The target was the archaeal 30S ribosomal protein S8.

Here is its sequence: MSQDIVADALNQMMNIIRARKKELVVKRYSKFLLSILALAKLHGYVESYTPNEEEKTLAIKLGKIHACGAIKPRFVVAKDEIEKYVHRFLPAKHIGMLVVSTSQGIMTHKTALEKGIGGCLVAYMY

And here is the minibinder we started from: SKEALMYFEGDEVIFGGEKVTALEVVDDGDDVVFVLEDKNGLEYVFIFDGDEMSPEFKQSLLNFLELNKEKFPEALEKFKKYLASQ

This is the structural model for those sequences.
Amino acid sequence: MSQDIVADALNQMMNIIRARKKELVVKRYSKFLLSILALAKLHGYVESYTPNEEEKTLAIKLGKIHACGAIKPRFVVAKDEIEKYVHRFLPAKHIGMLVVSTSQGIMTHKTALEKGIGGCLVAYMY
Amino acid sequence: SKEALMYFEGDEVIFGGEKVTALEVVDDGDDVVFVLEDKNGLEYVFIFDGDEMSPEFKQSLLNFLELNKEKFPEALEKFKKYLASQ
């Protein structure tokens, strides 16, 4: 059962954060995980991520990040519901990001709100 | 389909009928990850995998990467290897 590559990777990242380390290698990845890491890199939480196509592994170097995790269950939310989940998962209204999977791609809660669309909550980082 | 939503016109990316900027392109084999920025500065990520790309789309993506090779040299090289393996 390919239960949750994203949750496993984010849990490993959180373990590395707690250990005050910066680098990890995950033994499997998906296009969904790559999307989340691309967004995380854009916002400074991840410095780099490098697929190894032969080994099917992914090397991740963390940026400025204090915590991350998967959101379980992946709540499906309308645009006007997003703020209550920001309050639930982030330390303050303007700190961190929720990762939202939408019909127009993977984006932060701020981008989803500005585009006026809802989606599926996948992860948080701050 | 995804190709109706996002496609290329030469060295430009069109998303939802509007020109957008590709900030980053990451090729991990047969999946291609696009980090996009619209005209209002809103950033988002869009992905194609190999079975989601028509031959016409693959050719236009190759042309796009060739025209933008200074920005995305690694993505260009990986996509060429992918095409050669078809």

Every structure and outcome here was computed, with effects on binding predicted from modelled interfaces and never measured.

We begin with p.Asp31Ile, in the binder's fourth strand, which ranked better than the starting design. The aspartate had rested against the target's Lys31, and the isoleucine did the same. Nearby, binder Asp28 gained a hydrogen bond to target Tyr29, lost touch with Leu34 and came close to the like charge of Glu53. Why might a hydrophobic residue suit a lysine? Much of a lysine side chain is hydrocarbon, and isoleucine plausibly made a better partner for that stretch. This variant became the working design.

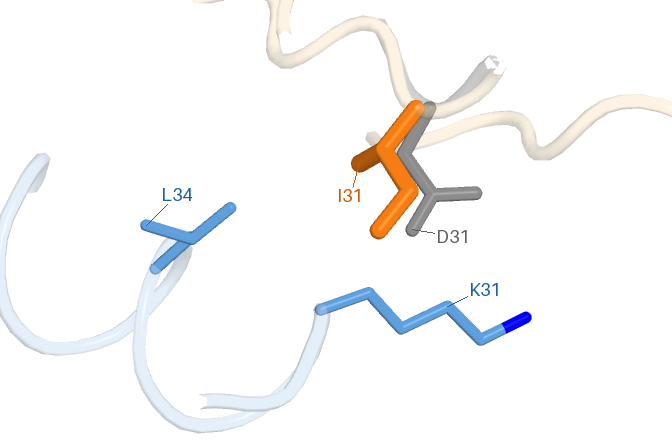
The p.Asp31Ile site beside target Lys31 and Leu34, with the old side chain in gray, the new one in orange and the target's residues in blue. Each close-up shows one of several predicted models, with close polar atoms joined by dashes; some don't hold up in repeat predictions, and the text doesn't count them.

The second trial, p.Tyr44Phe in the fifth strand, also ranked better. Tyrosine had lain against the target's Met107 and Lys115, whereas phenylalanine touched only Met107. The mutation kept the ring and removed its hydroxyl, so perhaps that polar group had been partly shielded from water with little in return. The working design now carried both Ile31 and Phe44.

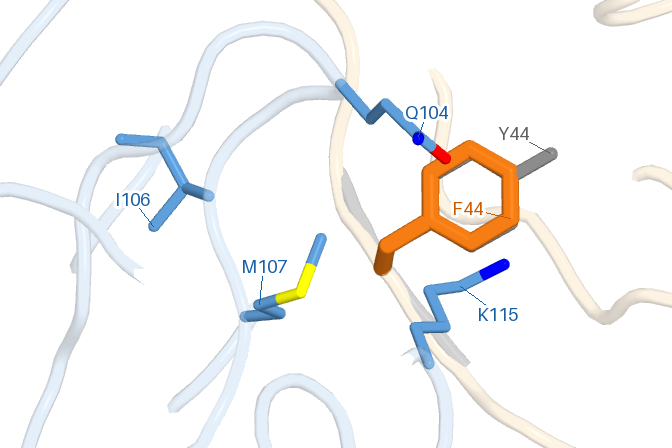
The p.Tyr44Phe mutation, with target Gln104, Ile106, Met107 and Lys115.

Back in the fourth strand, p.Val33Phe ranked far worse than the working design. Valine had touched the target's Leu34, and the larger ring reached Ala38 and Tyr49 as well, while binder Leu42 picked up target Thr111. But notice what the neighbours gave up. Binder Val26 lost target Tyr49, and binder Asp28 lost both its packing and its hydrogen bond with target Tyr29. The ring seems to have made room for itself at their expense, and valine stayed.

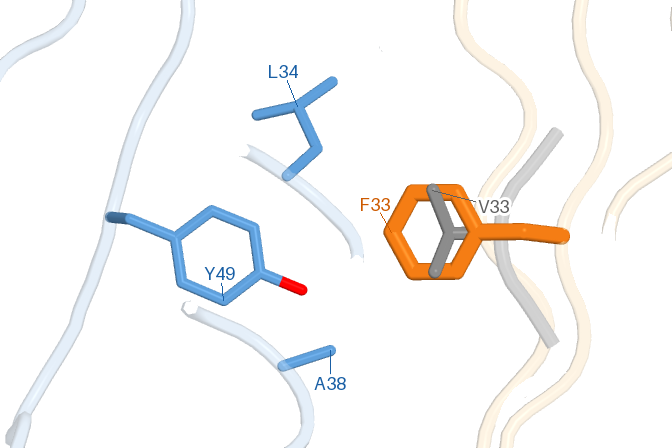
Target Leu34, Ala38 and Tyr49 around p.Val33Phe.

With p.Glu43Thr, in the fifth strand, the design ranked worse. Both residues sat against the target's Leu42, and both made a backbone hydrogen bond to its Thr111, so the contacts alone did not explain the drop. One possibility is that a short side chain, branched close to the backbone, fitted this spot less well than a long, flexible one. The mutation was dropped.

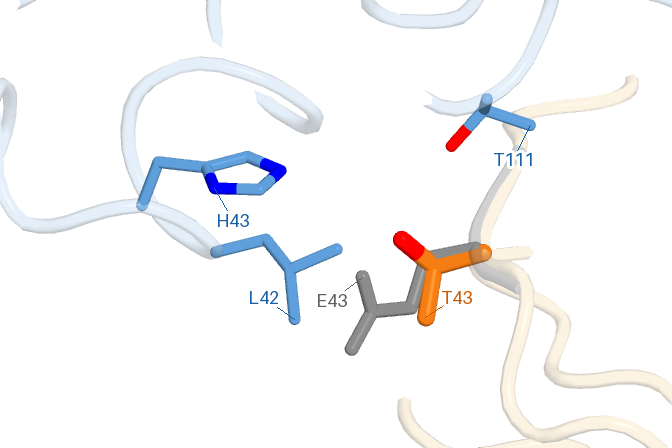
The p.Glu43Thr site, with target Leu42, His43 and Thr111.

Next came p.Leu23Phe, in the third strand, and it too ranked worse. Leucine had only grazed the target's Leu42, and phenylalanine did no more. Elsewhere, binder Asp28 came to rest against target Glu53. Neither observation gave a clear cause, although we can say that the extra bulk found no new partner on the target. The working design kept Leu23.

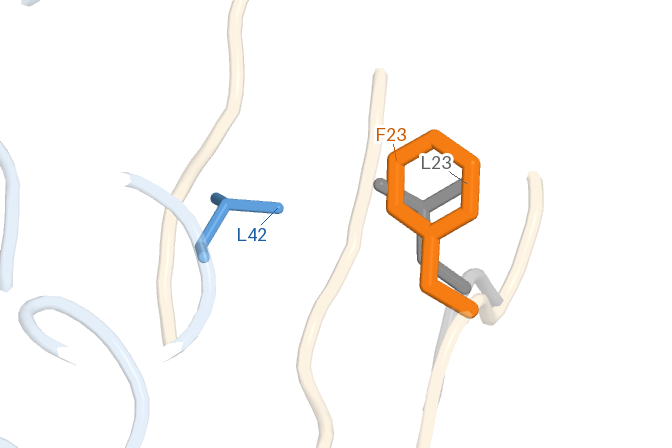
The binder mutation p.Leu23Phe, shown with target Leu42.

A worse ranking also followed p.Phe46His, in the fifth strand. The phenylalanine ring had lain on Gln104 and Gly105 in a target loop, and histidine hardly reached either. Glycine leaves the backbone exposed, offering a surface that a flat, nonpolar ring can cover. The smaller, more polar histidine probably covered it poorly, and Phe46 was retained.

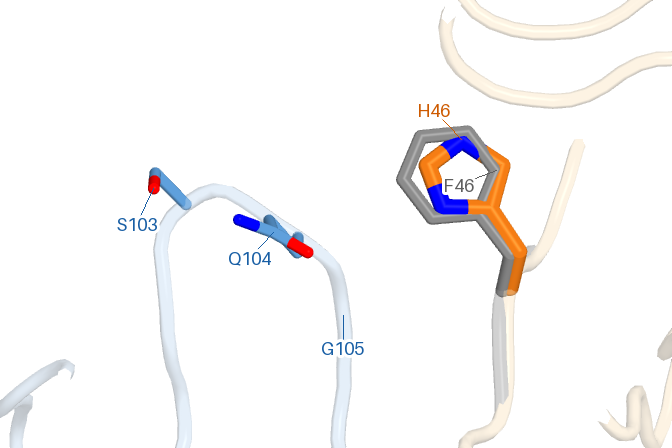
The p.Phe46His mutation beside target Ser103, Gln104 and Gly105.

In a binder loop, p.Glu52Ala ranked worse than the working design. Glutamate had formed a salt bridge with the target's Lys31, while alanine made no lasting contact with the target at all. A methyl group has neither the reach nor the charge to pair with a lysine, so the lost bridge was the simplest explanation. Glutamate remained in place.

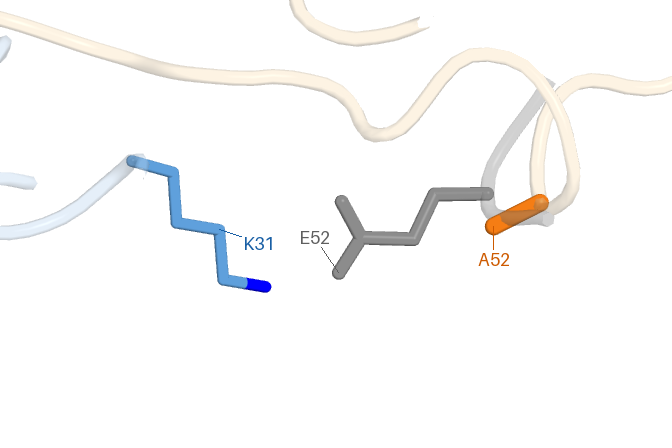
Target Lys31 and the site of p.Glu52Ala.

The eighth trial introduced p.Val45Ser into the fifth strand and ranked far worse. Valine had been doing double duty: its side chain nestled against Ser35, Ala38 and Leu39 on a target helix, and its backbone hydrogen-bonded to the backbone of target Ile106. The serine variant could not be placed on the target with confidence, so its contacts were unknown. A small polar residue presumably left that largely nonpolar patch unfilled, and may have loosened the backbone pairing too. Valine was kept.

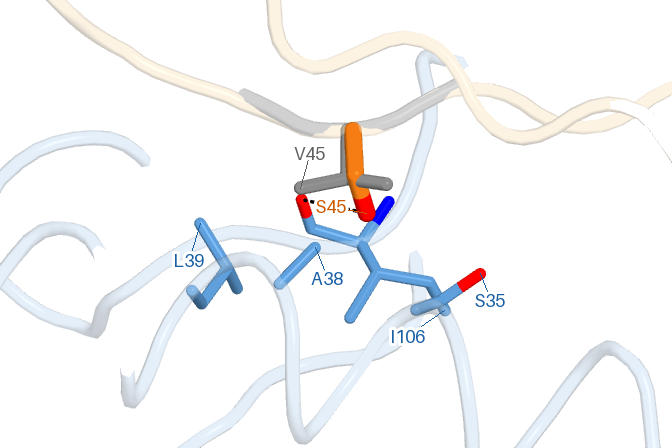
The p.Val45Ser site, with target Ser35, Ala38, Leu39 and Ile106.

Along the same strand, p.Leu42Ile ranked far worse as well. The binder's leucine had leaned on the target's Glu114 and Lys115, but with isoleucine no reliable arrangement of the complex emerged. These residues are isomers, which points us toward shape. Isoleucine branches right beside the backbone and may have crowded its surroundings, though there were no trustworthy contacts to confirm that. The mutation was set aside.

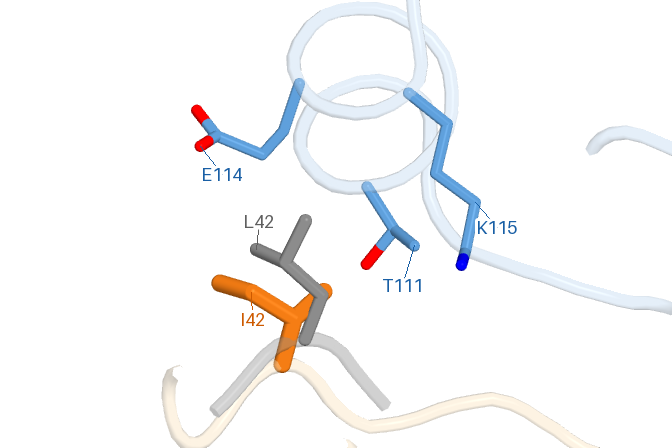
Target Thr111, Glu114 and Lys115 around the binder's p.Leu42Ile.

Then came p.Ile47Pro, also in the fifth strand, which ranked far better. Isoleucine had touched the target's Lys31; proline kept that contact and added target Ile106, while binder Asp28 settled against target Glu53. We usually hesitate to put proline in a strand, because it has no backbone amide hydrogen to donate. Here, close to where the strand gave way to a loop, its compact ring may have fitted the target more snugly and steadied the backbone. Pro47 joined Ile31 and Phe44 in the working design.

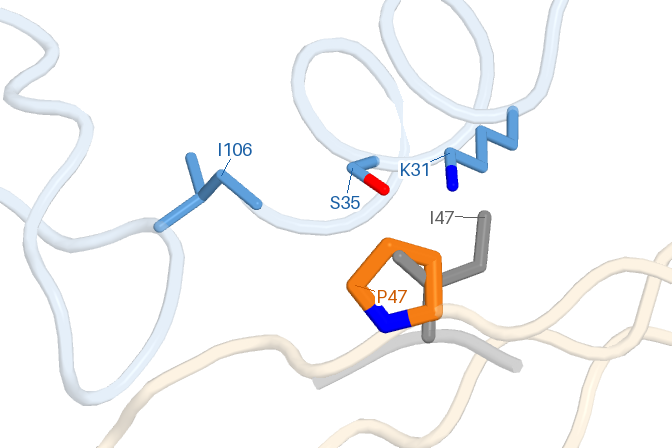
The p.Ile47Pro mutation, with target Lys31, Ser35 and Ile106.

Against that updated design, p.Val26Met in the third strand ranked far worse. Methionine met the target's Tyr49 just as valine had, and the only contact lost was between binder Asp28 and target Glu53. That hardly accounted for so large a fall. Valine favors strands and has little flexibility to lose, so a long, mobile replacement may have been costlier to hold in place. Val26 stayed.

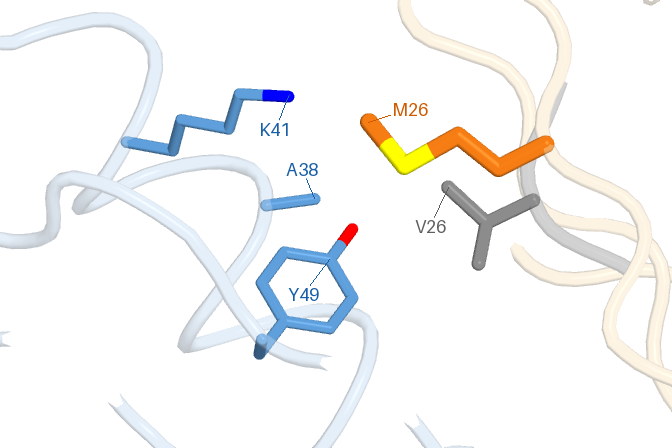
The p.Val26Met site beside target Ala38, Lys41 and Tyr49.

Two residues away, p.Glu24Ile likewise ranked far worse. Glutamate had made a salt bridge with Lys41 on a target helix, and the isoleucine variant had no dependable predicted position on the target. Losing the charge pair was a likely cause. Recall that the same substitution helped at binder position 31, where the acid had merely rested against its lysine without forming a bridge. The working design held on to Glu24.

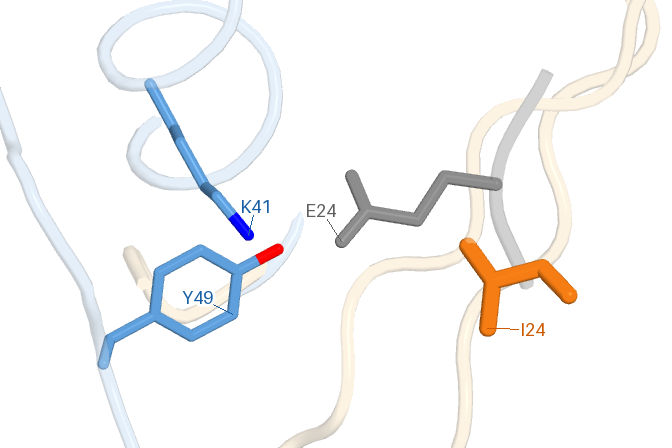
The p.Glu24Ile variant laid onto the earlier design's pose, with target Lys41 and Tyr49.

The thirteenth trial returned to binder position 42 with p.Leu42Phe, which ranked about the same as the working design. The ring kept leucine's contact with target Glu114 and exchanged Lys115 for Thr111. Evidently there was room for a larger residue, but the exchange brought no clear advantage, and leucine was kept.

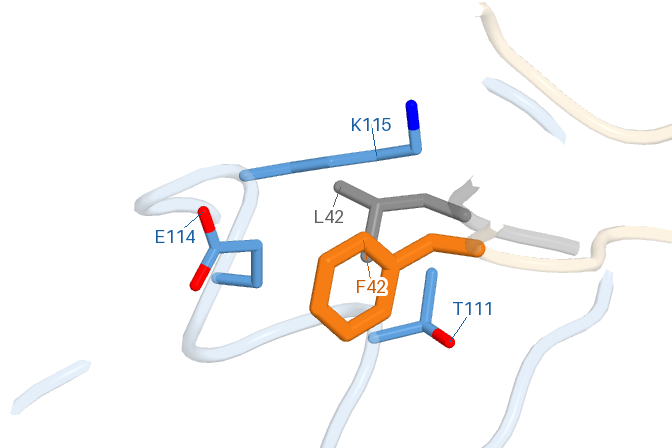
The binder's p.Leu42Phe, with target Thr111, Glu114 and Lys115.

At the same position, p.Leu42Asn left the ranking essentially unchanged. Asparagine also touched target Thr111 and Glu114, and as it let go of Lys115, binder Phe44 took up contact with that lysine. A small polar residue thus served about as well as leucine, suggesting that hydrophobicity mattered little here. It was not carried forward.

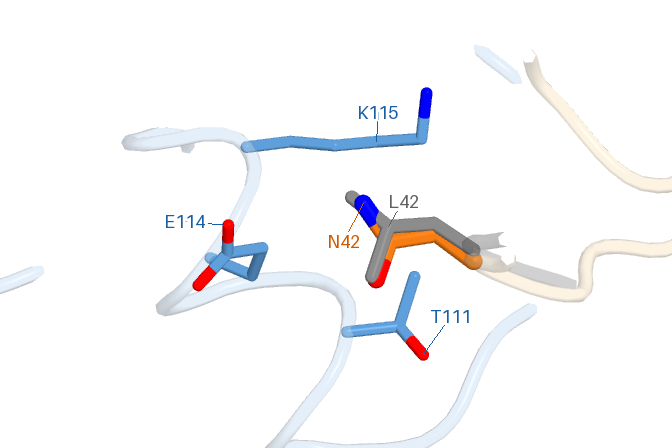
Target Thr111, Glu114 and Lys115 beside p.Leu42Asn.

Next door, p.Glu43Gln ranked roughly level with the working design. Glutamine still lay against the target's Leu42, the backbone hydrogen bond to target Thr111 disappeared, and binder Phe44 gained contact with target Lys115. Now compare threonine, which had kept that hydrogen bond and still ranked worse. Together, these trials suggested that side-chain length and shape mattered more here than the negative charge. Glutamate stayed.

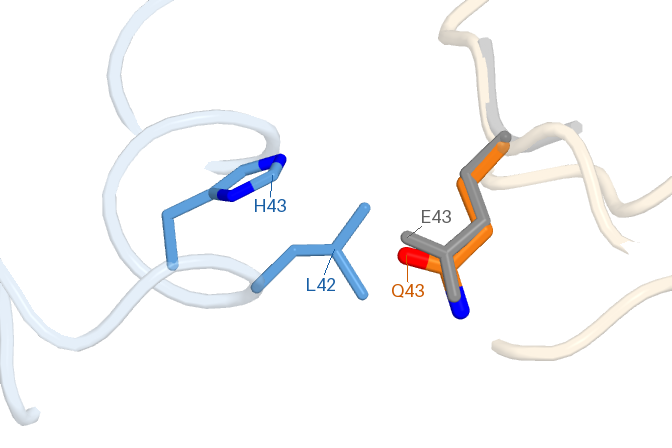
The p.Glu43Gln mutation, with target Leu42 and His43.

In the fourth strand, p.Val35Phe ranked far worse. Valine had fitted against the target's Leu42, whereas the phenylalanine variant gave no convincing model of the complex. The likely trouble was size: where a strand lies close against a helix, a big rigid ring can hold the surfaces apart. As at binder position 33, valine was retained.

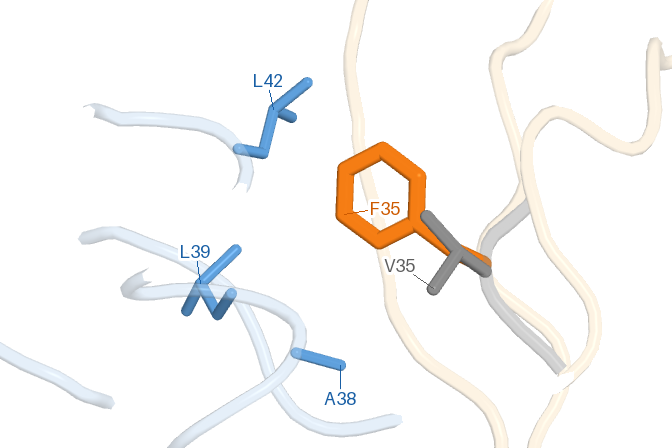
The p.Val35Phe site, with target Ala38, Leu39 and Leu42.

With p.Leu42Lys, the binder ranked about where it had before. Lysine kept the contact with target Glu114 and lost the one with Lys115. You might expect a salt bridge to that glutamate, but none appeared, and leucine remained. Phenylalanine, asparagine and lysine had all been tolerated here, and like leucine, none branches at the first side-chain carbon. That supported the idea that isoleucine's branching had been the problem.

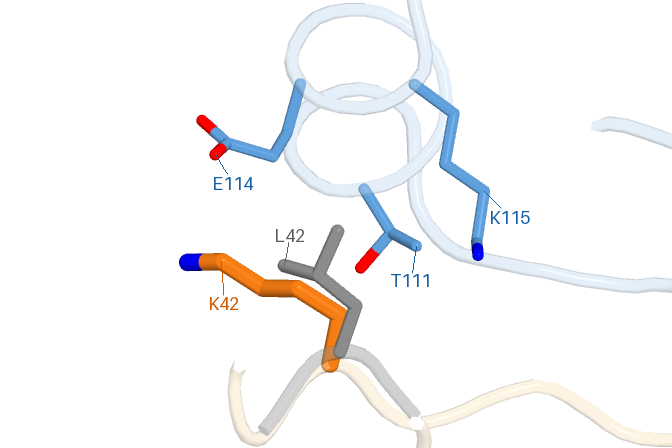
The binder's p.Leu42Lys among target Thr111, Glu114 and Lys115.

So the best design of the series combined p.Asp31Ile, p.Tyr44Phe and p.Ile47Pro. It ranked far better than the start, and its interface was predicted with confidence.

Here is its sequence: SKEALMYFEGDEVIFGGEKVTALEVVDDGDIVVFVLEDKNGLEFVFPFDGDEMSPEFKQSLLNFLELNKEKFPEALEKFKKYLASQ

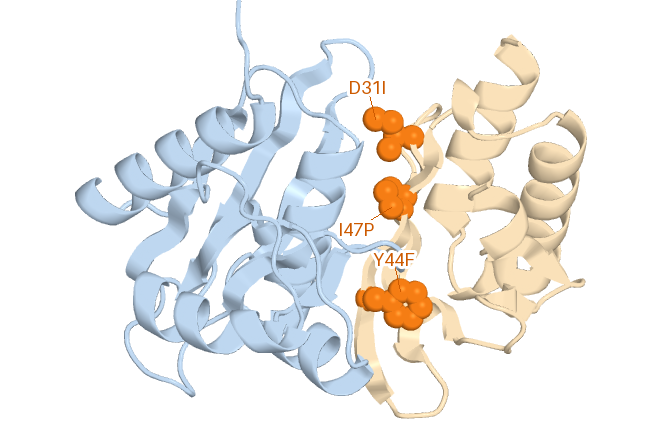
The whole final complex, with the target in pale blue, the binder in pale orange and the side chains that differ from the start as orange spheres.

What, then, does this target want from a binder? The predictions favored an interface built around the binder's fifth strand. At its center, Val45 supplied a compact hydrophobic side chain for the target helix and a backbone partner for target Ile106. On either side, plain aromatic rings were preferred to more polar ones, with Phe44 on target Met107 and Phe46 over target Gln104 and Gly105. Proline at binder position 47, meeting target Lys31 and Ile106, gave the largest predicted gain.

Around that center, the predictions favored acids that paired with target lysines, namely binder Glu24 with Lys41 and binder Glu52 with Lys31, along with a hydrophobic Ile31 resting against the latter lysine. Binder Asp38, Asp49 and Lys78 also formed modelled salt bridges, to target Lys115, Lys31 and Glu53 respectively, but no trial tested their importance. There was more freedom at binder position 42, which accepted varied chemistry, and at 43, where glutamate and glutamine ranked alike.

As for what to avoid, the predictions went against enlarging the binder's valines at 26, 33 and 35, putting a ring at 23, or placing isoleucine at 42 or threonine at 43. They also went against more polar replacements at 45 and 46 and the loss of the acids at 24 and 52. What they favored overall was compact nonpolar side chains where the surfaces met closely, with complementary charges around them.